# Fitting a nanobody to a phage co-chaperonin

How does a binder grip a surface where greasy side chains lie among charged ones? Covering the former can pay, but burying a charge without a partner is costly. Here a nanobody meets that problem on a co-chaperonin from an unclassified Caudoviricetes phage. All structures and binding effects are computed and would need testing in the laboratory.

Target: MKRIIPLNDIMIVRLIENEAVSQGGIVLTSKSVEKSIRGEVMIANTLSFDRNGERRDPLVQAGDIVVMQSGSVGTDVSDAPDDERWIAVPEDCVYYIVKEV

Starting nanobody: QVQLQESGGGLVQAGGSLRLSCAASGSILSNSRVGWYRQAPGKQRELVAAILANGYLLYANSVKGRFTISRDNAANTVYLQMNSLKPEDTAVYYCNVIYLPDYYEYEDYWGQGTQVTVSS

Computed backbone of the complex, before any changes:
């Protein structure tokens, strides 16, 4: 059993590479045309701030699929399960959440 | 302490089907991310399918359309229906549960694995 407690606006995200995500039969896949990285939120951030610096409720929850800035945008989580790549990433590096309609 | 027990593995010919089951010893599936991983000899363990914490279904691209993950919270059991099996699906299959009872913690549980062998 592990406890990973992200601080401030940090979330813990598992990187998605060779997988497709579906809710209700709609498939969410990574596309090569996008220079961005997709991830599964493992542990959501506890704090969130708007552009004025005012606190707001976080918009993500565990299981959400997020799209992040390409490149090295977070720090590898060495406490992740073996053979998985989790990163600790600030909310500001997350562009959007993928939801199904 | 939660324990996971896989069953349903075995030898099957290519094109065949198997259904794997994972029984949990505790009532934790309703608040959990559940999944199946597999590991072939000499390879890293890889995610095959998962029911994510928000209910989304995730499949490895190599199994999408052929495998179906499901769970029965009343039976405290996770299933993997594997259809159109191929020799490259041969591996030890592991059940995984990540229990997320509160916003900021997780508990990581693994089964002992069940062998699936697909002959050509």
């Amino acid at each position: 059993m592990k406890r990973i407690i992200p601080l401030n606006d940090i979330m813990i995200v598992r990187l998605i590479e060779n997988e497709a995500v579906s809710q209700g039969g709609i498939v969410l896949t990574s596309k090569s045309v996008e220079k961005s990285i997709r991830g599964e939120v493992m542990i959501a951030n506890t704090l969130s701030f708007d552009r004025n610096g005012e606190r707001r409720d976080p918009l993500v929850q565990a299981g959400d699929i997020v799209v992040m800035q390409s490149g090295s945008v977070g720090t590898d989580v060495s406490d992740a399960p073996d053979d998985e790549r989790w990163i600790a990433v600030p909310e500001d590096c997350v562009y959007y959440i993928v939801k199904e309609v | 302490q939660v324990q996971l027990q896989e069953s349903g593995g075995g030898l099957v010919q290519a094109g065949g089907s198997l259904r794997l089951s994972c029984a949990a010893s505790g009532s934790i599936l309703s608040n959990s991310r559940v999944g199946w991983y597999r590991q072939a000899p000499g390879k890293q363990r890889e995610l095959v399918a998962a029911i994510l914490a928000n209910g989304y279904l995730l499949y490895a691209n190599s199994v999408k359309g052929r495998f179906t993950i499901s769970r029965d919270n009343a039976a405290n059991t996770v299933y993997l229906q594997m259809n159109s099996l191929k020799p490259e699906d041969t591996a030890v299959y592991y059940c995984n549960v990540i229990y997320l009872p509160d916003y900021y913690e997780y508990e990581d549980y693994w089964g002992q694995g069940t062998q699936v062998t697909v002959s050509s």

Numbering is sequential along each chain, without an antibody scheme. Replacements are always in the binder, and each candidate is built on and compared with the running best.

## CDR2 and its neighbours

What does L52Y/I98L do, when binder L52 rests against target E40 and binder I98 grazes target M42 and W86?

Prediction: Predicted affinity falls sharply, and no reliable pose emerges. Tyrosine may crowd its site, but either replacement could be responsible.

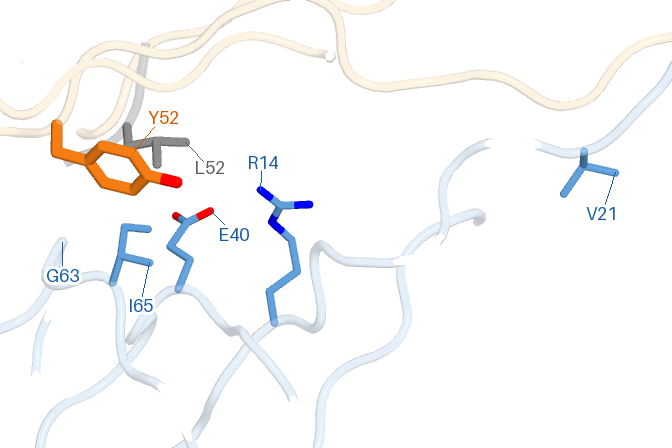
L52Y near target R14, E40 and I65, with the old side chain gray, the new one orange and target residues blue. The close-ups each come from a single predicted structure, whose polar contacts are dashed; a bond that most other predictions lack is treated as absent in the text.

Binder A53 lies against target A62, and binder D108 just brushes target P81. How does A53I/D108N fare?

Prediction: Predicted affinity is lower. The model cannot place the binder confidently, so contacts offer no explanation.

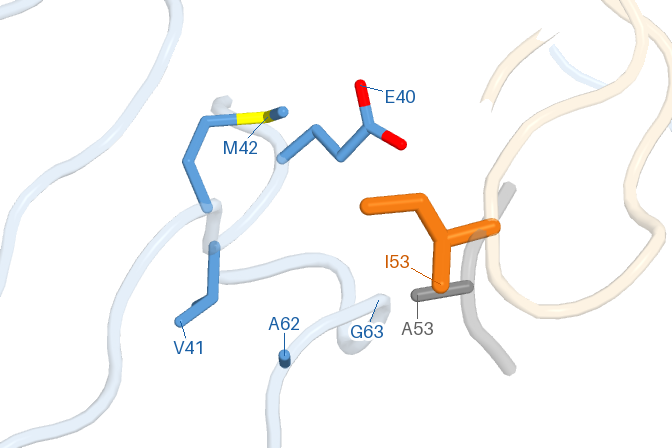
A53I near target E40, M42 and A62.

What about A53L/L58E, which changes the same alanine along with a leucine touching target E19 and V21?

Prediction: Predicted binding is improved, making this the running best. Binder L53 contacts target E40, M42 and G63, while binder E58 forms a salt bridge with target R14 and a hydrogen bond with N18. Added hydrophobic contact and charge pairing may both outweigh two lost CDR2 backbone bonds.

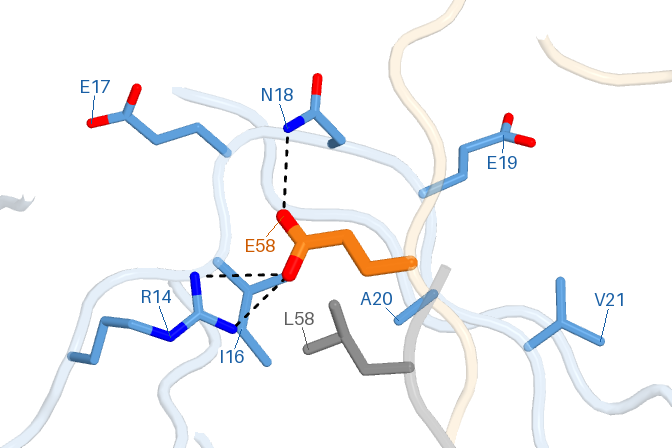
L58E near target R14, N18, E19 and V21.

Binder Y56 now touches target V21, S22, L28 and I65 and hydrogen-bonds to E100. What happens if it changes together with the new leucine, in L53G/Y56D?

Prediction: Predicted affinity falls steeply, with no dependable pose. The pair probably strips away too much nonpolar surface, and aspartate may also repel target E100.

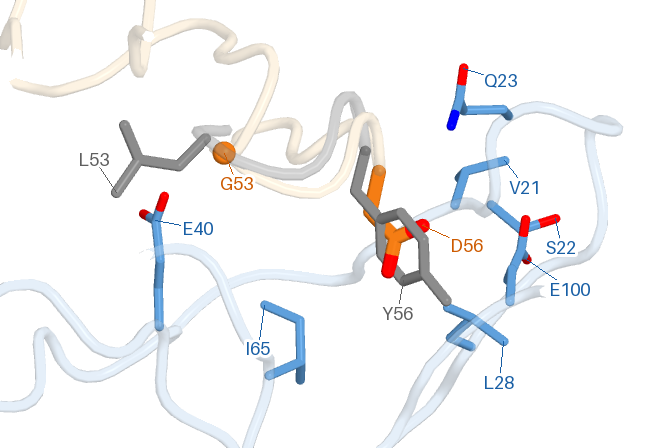
L53G/Y56D near target V21, L28, E40, I65 and E100.

## CDR3 and the target's N-terminus

Binder G55 bonds through its backbone to target Q23. Binder Y106 nestles among target K2, I4, P81 and W86, hydrogen-bonding to the backbones of K2 and D79. What follows from G55N/Y106D?

Prediction: Predicted binding is reduced. N55 keeps the backbone bond, but D106 finds no steady partner, making the missing ring the likelier cause.

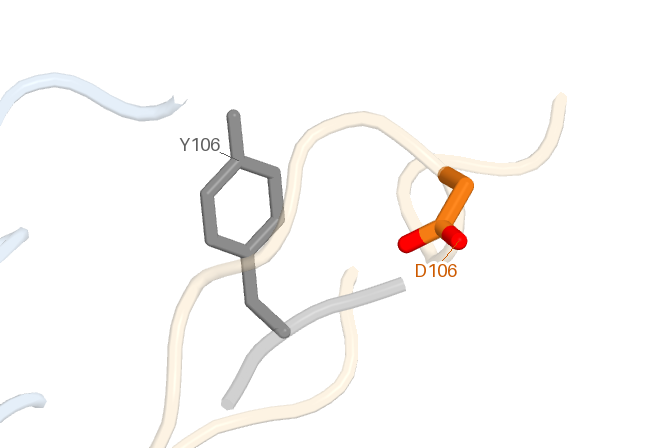
Y106D, with the old binder laid onto the new pose and no target residue close enough to draw.

And Y106E alone, putting a longer acid in that tyrosine's place?

Prediction: Predicted affinity is lower. E106 only skims target M1, and binder Y104 loses its backbone bond to target I4. The ring seems to hold this stretch of CDR3 in place, and an acid may also be unwelcome near target D79.

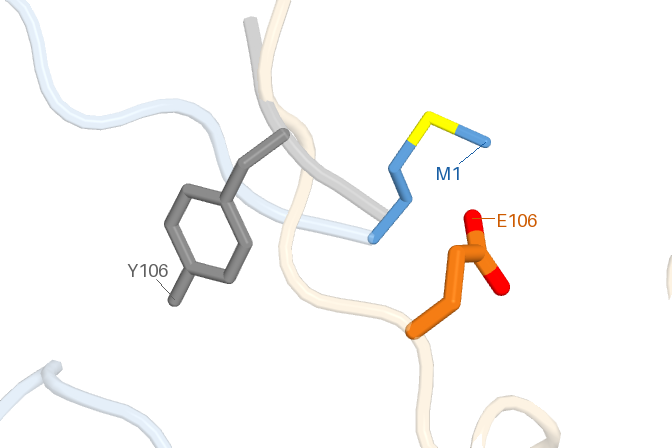
Y106E near target M1, with the old binder laid onto the new pose.

## Around target E40 and M42

Binder L53 contacts target E40, M42 and G63. What does the single replacement L53Y do?

Prediction: Predicted affinity falls. Tyrosine keeps the backbone bond to target E40 and touches A62 and G63, but no longer packs against E40 or M42. Shape appears to matter more than bulk.

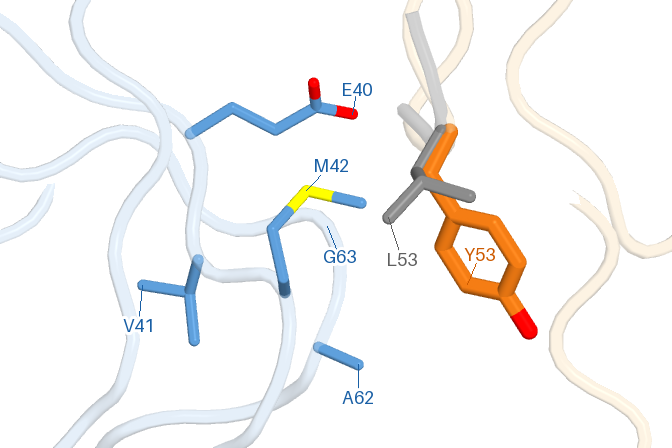
L53Y near target E40, M42, A62 and G63.

Binder R33 forms salt bridges with target E40 and E84 despite lying beside R14, and binder G55 bonds to target Q23. How does R33H/G55T compare?

Prediction: Predicted affinity is far lower, and the pose is uncertain. Shorter, mostly neutral histidine probably cannot bridge those acids, though threonine could also strain CDR2.

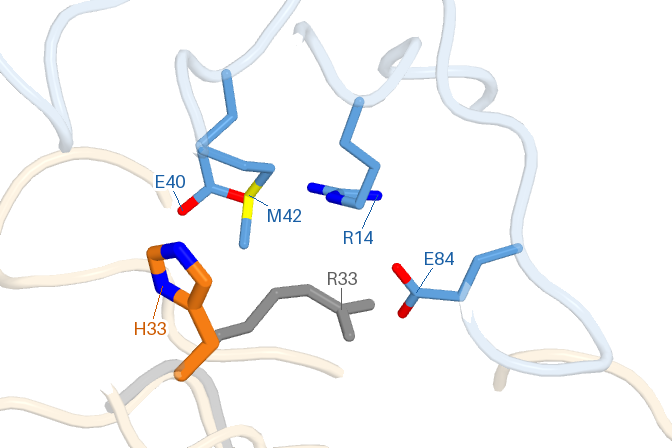
R33H near target R14, E40 and E84, with the variant laid onto the earlier design's pose.

Binder Y103 leans on target T46 and hydrogen-bonds to the backbone of A44. What comes of Y103S?

Prediction: Predicted affinity rises, and this becomes the running best. Serine scarcely reaches target I43, but binder D102 gains a salt bridge with target R3. Removing the ring may let the loop settle differently.

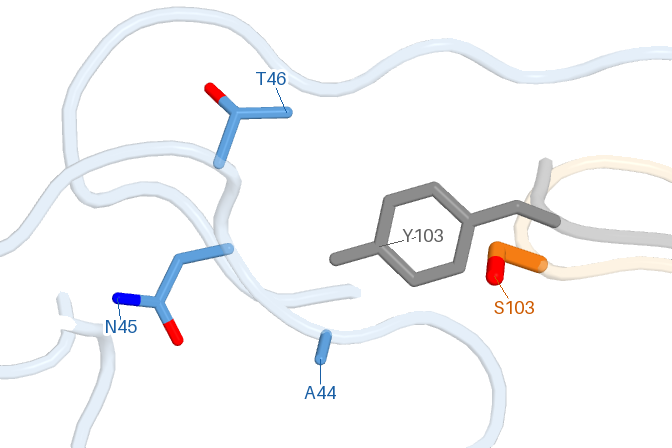
Y103S near target A44, N45 and T46.

Binder L100 grazes target M42, and binder D108 now rests on target P81. Where does L100F/D108N lead?

Prediction: To higher predicted affinity, and both replacements are kept. F100 packs against target M42 and W86, while N108 stays on P81. The ring plausibly covers this hydrophobic patch better, though shedding a charge near the target's acidic loop could also help.

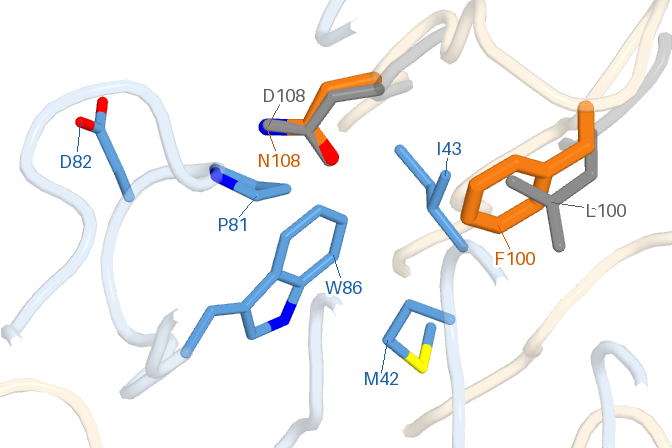
L100F/D108N near target M42, P81 and W86.

## The CDR2 face and the CDR3 tip

Binder Y56 covers target V21, S22, L28 and I65, while binder E58 pairs with target R14 and N18. What is the effect of Y56W/E58Q?

Prediction: Predicted binding is essentially unchanged, and the running best stands. Tryptophan covers much the same patch, and glutamine hydrogen-bonds to target R14. Both may be adequate substitutes, or their effects may cancel.

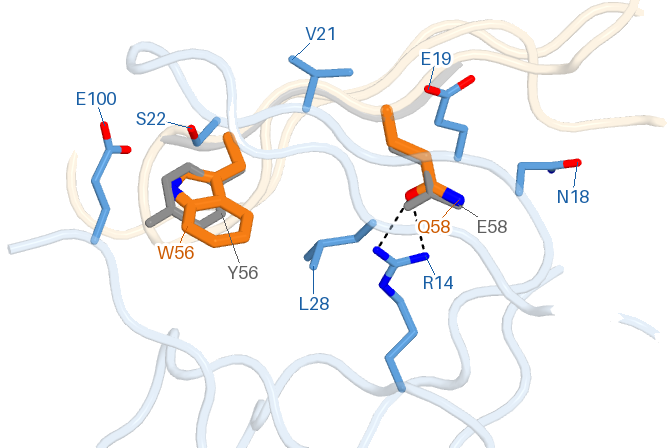
Y56W/E58Q near target R14, N18, V21 and L28.

E58L/S103Y restores two starting residues, replacing the glutamate paired with target R14 and the serine brushing target I43. What results?

Prediction: Predicted affinity is lower. L58 touches target I16 but loses the polar links to R14 and N18, while Y103 hardly touches anything. Those links probably matter, although the tyrosine may share the blame.

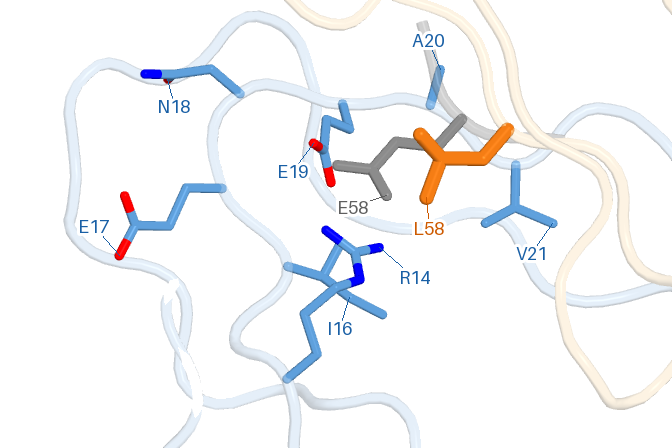
E58L near target R14, I16 and N18.

What about L53S/Y106W, changing the leucine on target M42 and the tyrosine among target K2, P81 and W86?

Prediction: Predicted binding is greatly reduced. S53 leaves M42 and bonds to the backbone of target G63. W106 shifts to target I43 and W86, losing the bonds to K2 and D79, and binder F100 slips off W86. Both sites seem to be disturbed.

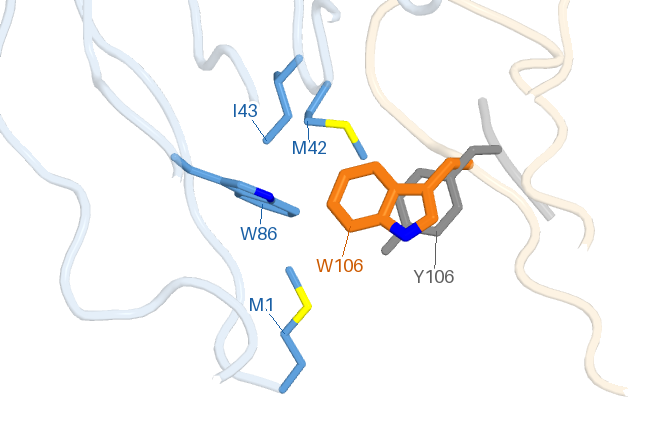
Y106W near target M42, I43 and W86, with the old binder laid onto the new pose.

Binder N54 hydrogen-bonds to the backbone of target G63, and binder E105 touches target M1 and forms a salt bridge with R3. How does N54K/E105S fare?

Prediction: Predicted affinity rises, giving a new running best. K54 forms a salt bridge with target D64 and a hydrogen bond with Q61, despite nearby K99. S105 holds target R3 by a hydrogen bond. The new charge pair may drive the gain, but neither replacement is tested alone.

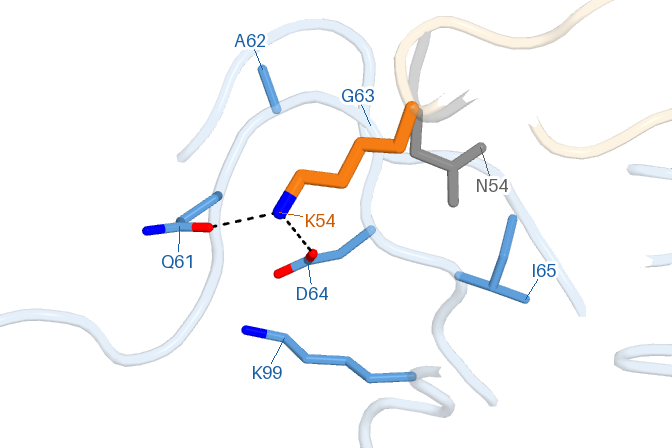
N54K near target Q61, G63, D64 and K99.

What does L53S do by itself, with the leucine now resting on target M42 and G63?

Prediction: Predicted affinity falls. Serine adds a hydrogen bond to target E40 but gives up both packing contacts, suggesting that nonpolar contact is worth more here.

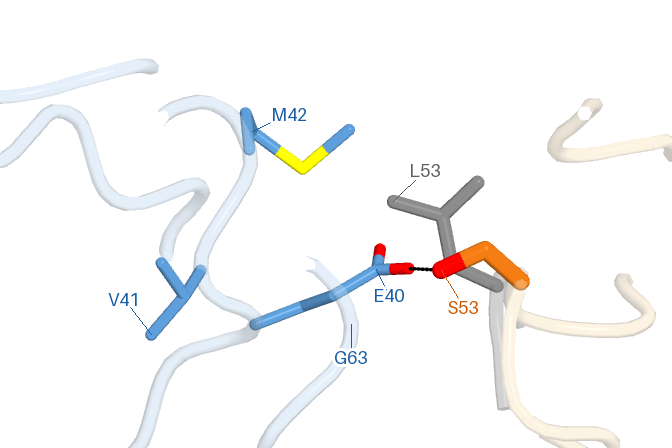
L53S near target E40, M42 and G63.

Binder S103 only brushes target I43, while binder Y106 sits among target K2, A80, P81 and W86 and bonds to D79. What does S103P/Y106F do?

Prediction: Predicted binding is about unchanged, so neither replacement is kept. P103 remains peripheral. F106 loses the bond to target D79 but keeps the backbone bond to K2 and similar packing, suggesting that the ring matters more than its hydroxyl.

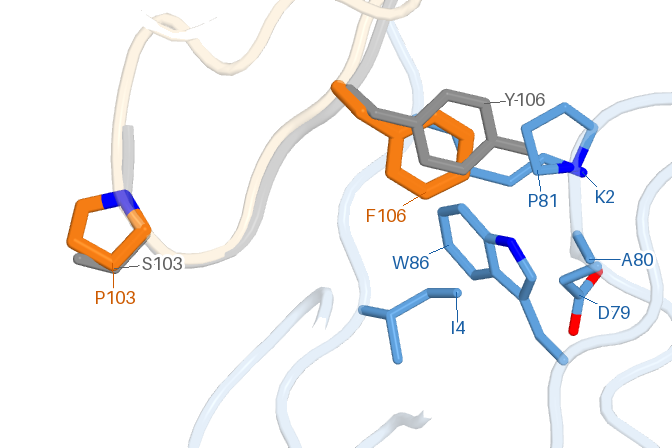
S103P/Y106F near target K2, D79, P81 and W86.

## What this target wants

The overall best design carries A53L/N54K/L58E/L100F/Y103S/E105S/D108N. Its predicted affinity is far higher than that of the starting nanobody, and its modelled interface is confident.

Final nanobody: QVQLQESGGGLVQAGGSLRLSCAASGSILSNSRVGWYRQAPGKQRELVAAILLKGYLEYANSVKGRFTISRDNAANTVYLQMNSLKPEDTAVYYCNVIYFPDSYSYENYWGQGTQVTVSS

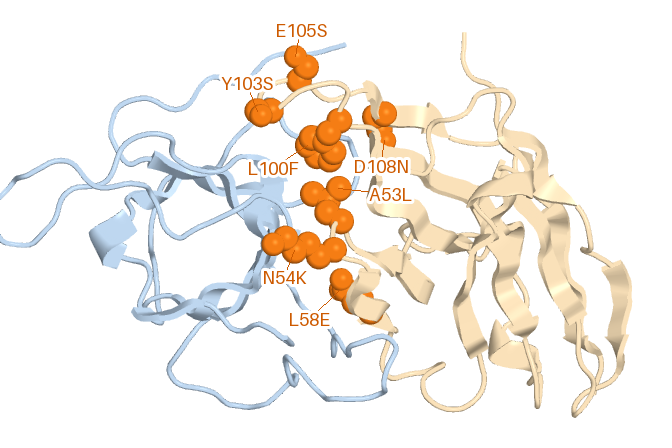
The final complex, with the target pale blue, the binder pale orange and side chains that differ from the start as orange spheres.

The predictions favor well-fitted nonpolar side chains: leucine at binder position 53 against target M42, phenylalanine at 100 across M42 and W86, an aromatic at 56 over L28 and I65, and tyrosine or phenylalanine at 106 beside P81 and W86. Binder residues 104 and 106 also pair their backbones with the target's N-terminus.

Around these, they favor complementary polar groups: binder R33 toward target E84, K54 toward D64, and glutamate or glutamine at 58 toward R14. Serine suits 103. The preferences at 33, 54, 56, 58 and 100 rest on paired replacements and are less certain.

The predictions argue against acids at 106, against serine or tyrosine at 53 and, more tentatively, against tyrosine at 52, aspartate at 56 and tryptophan at 106.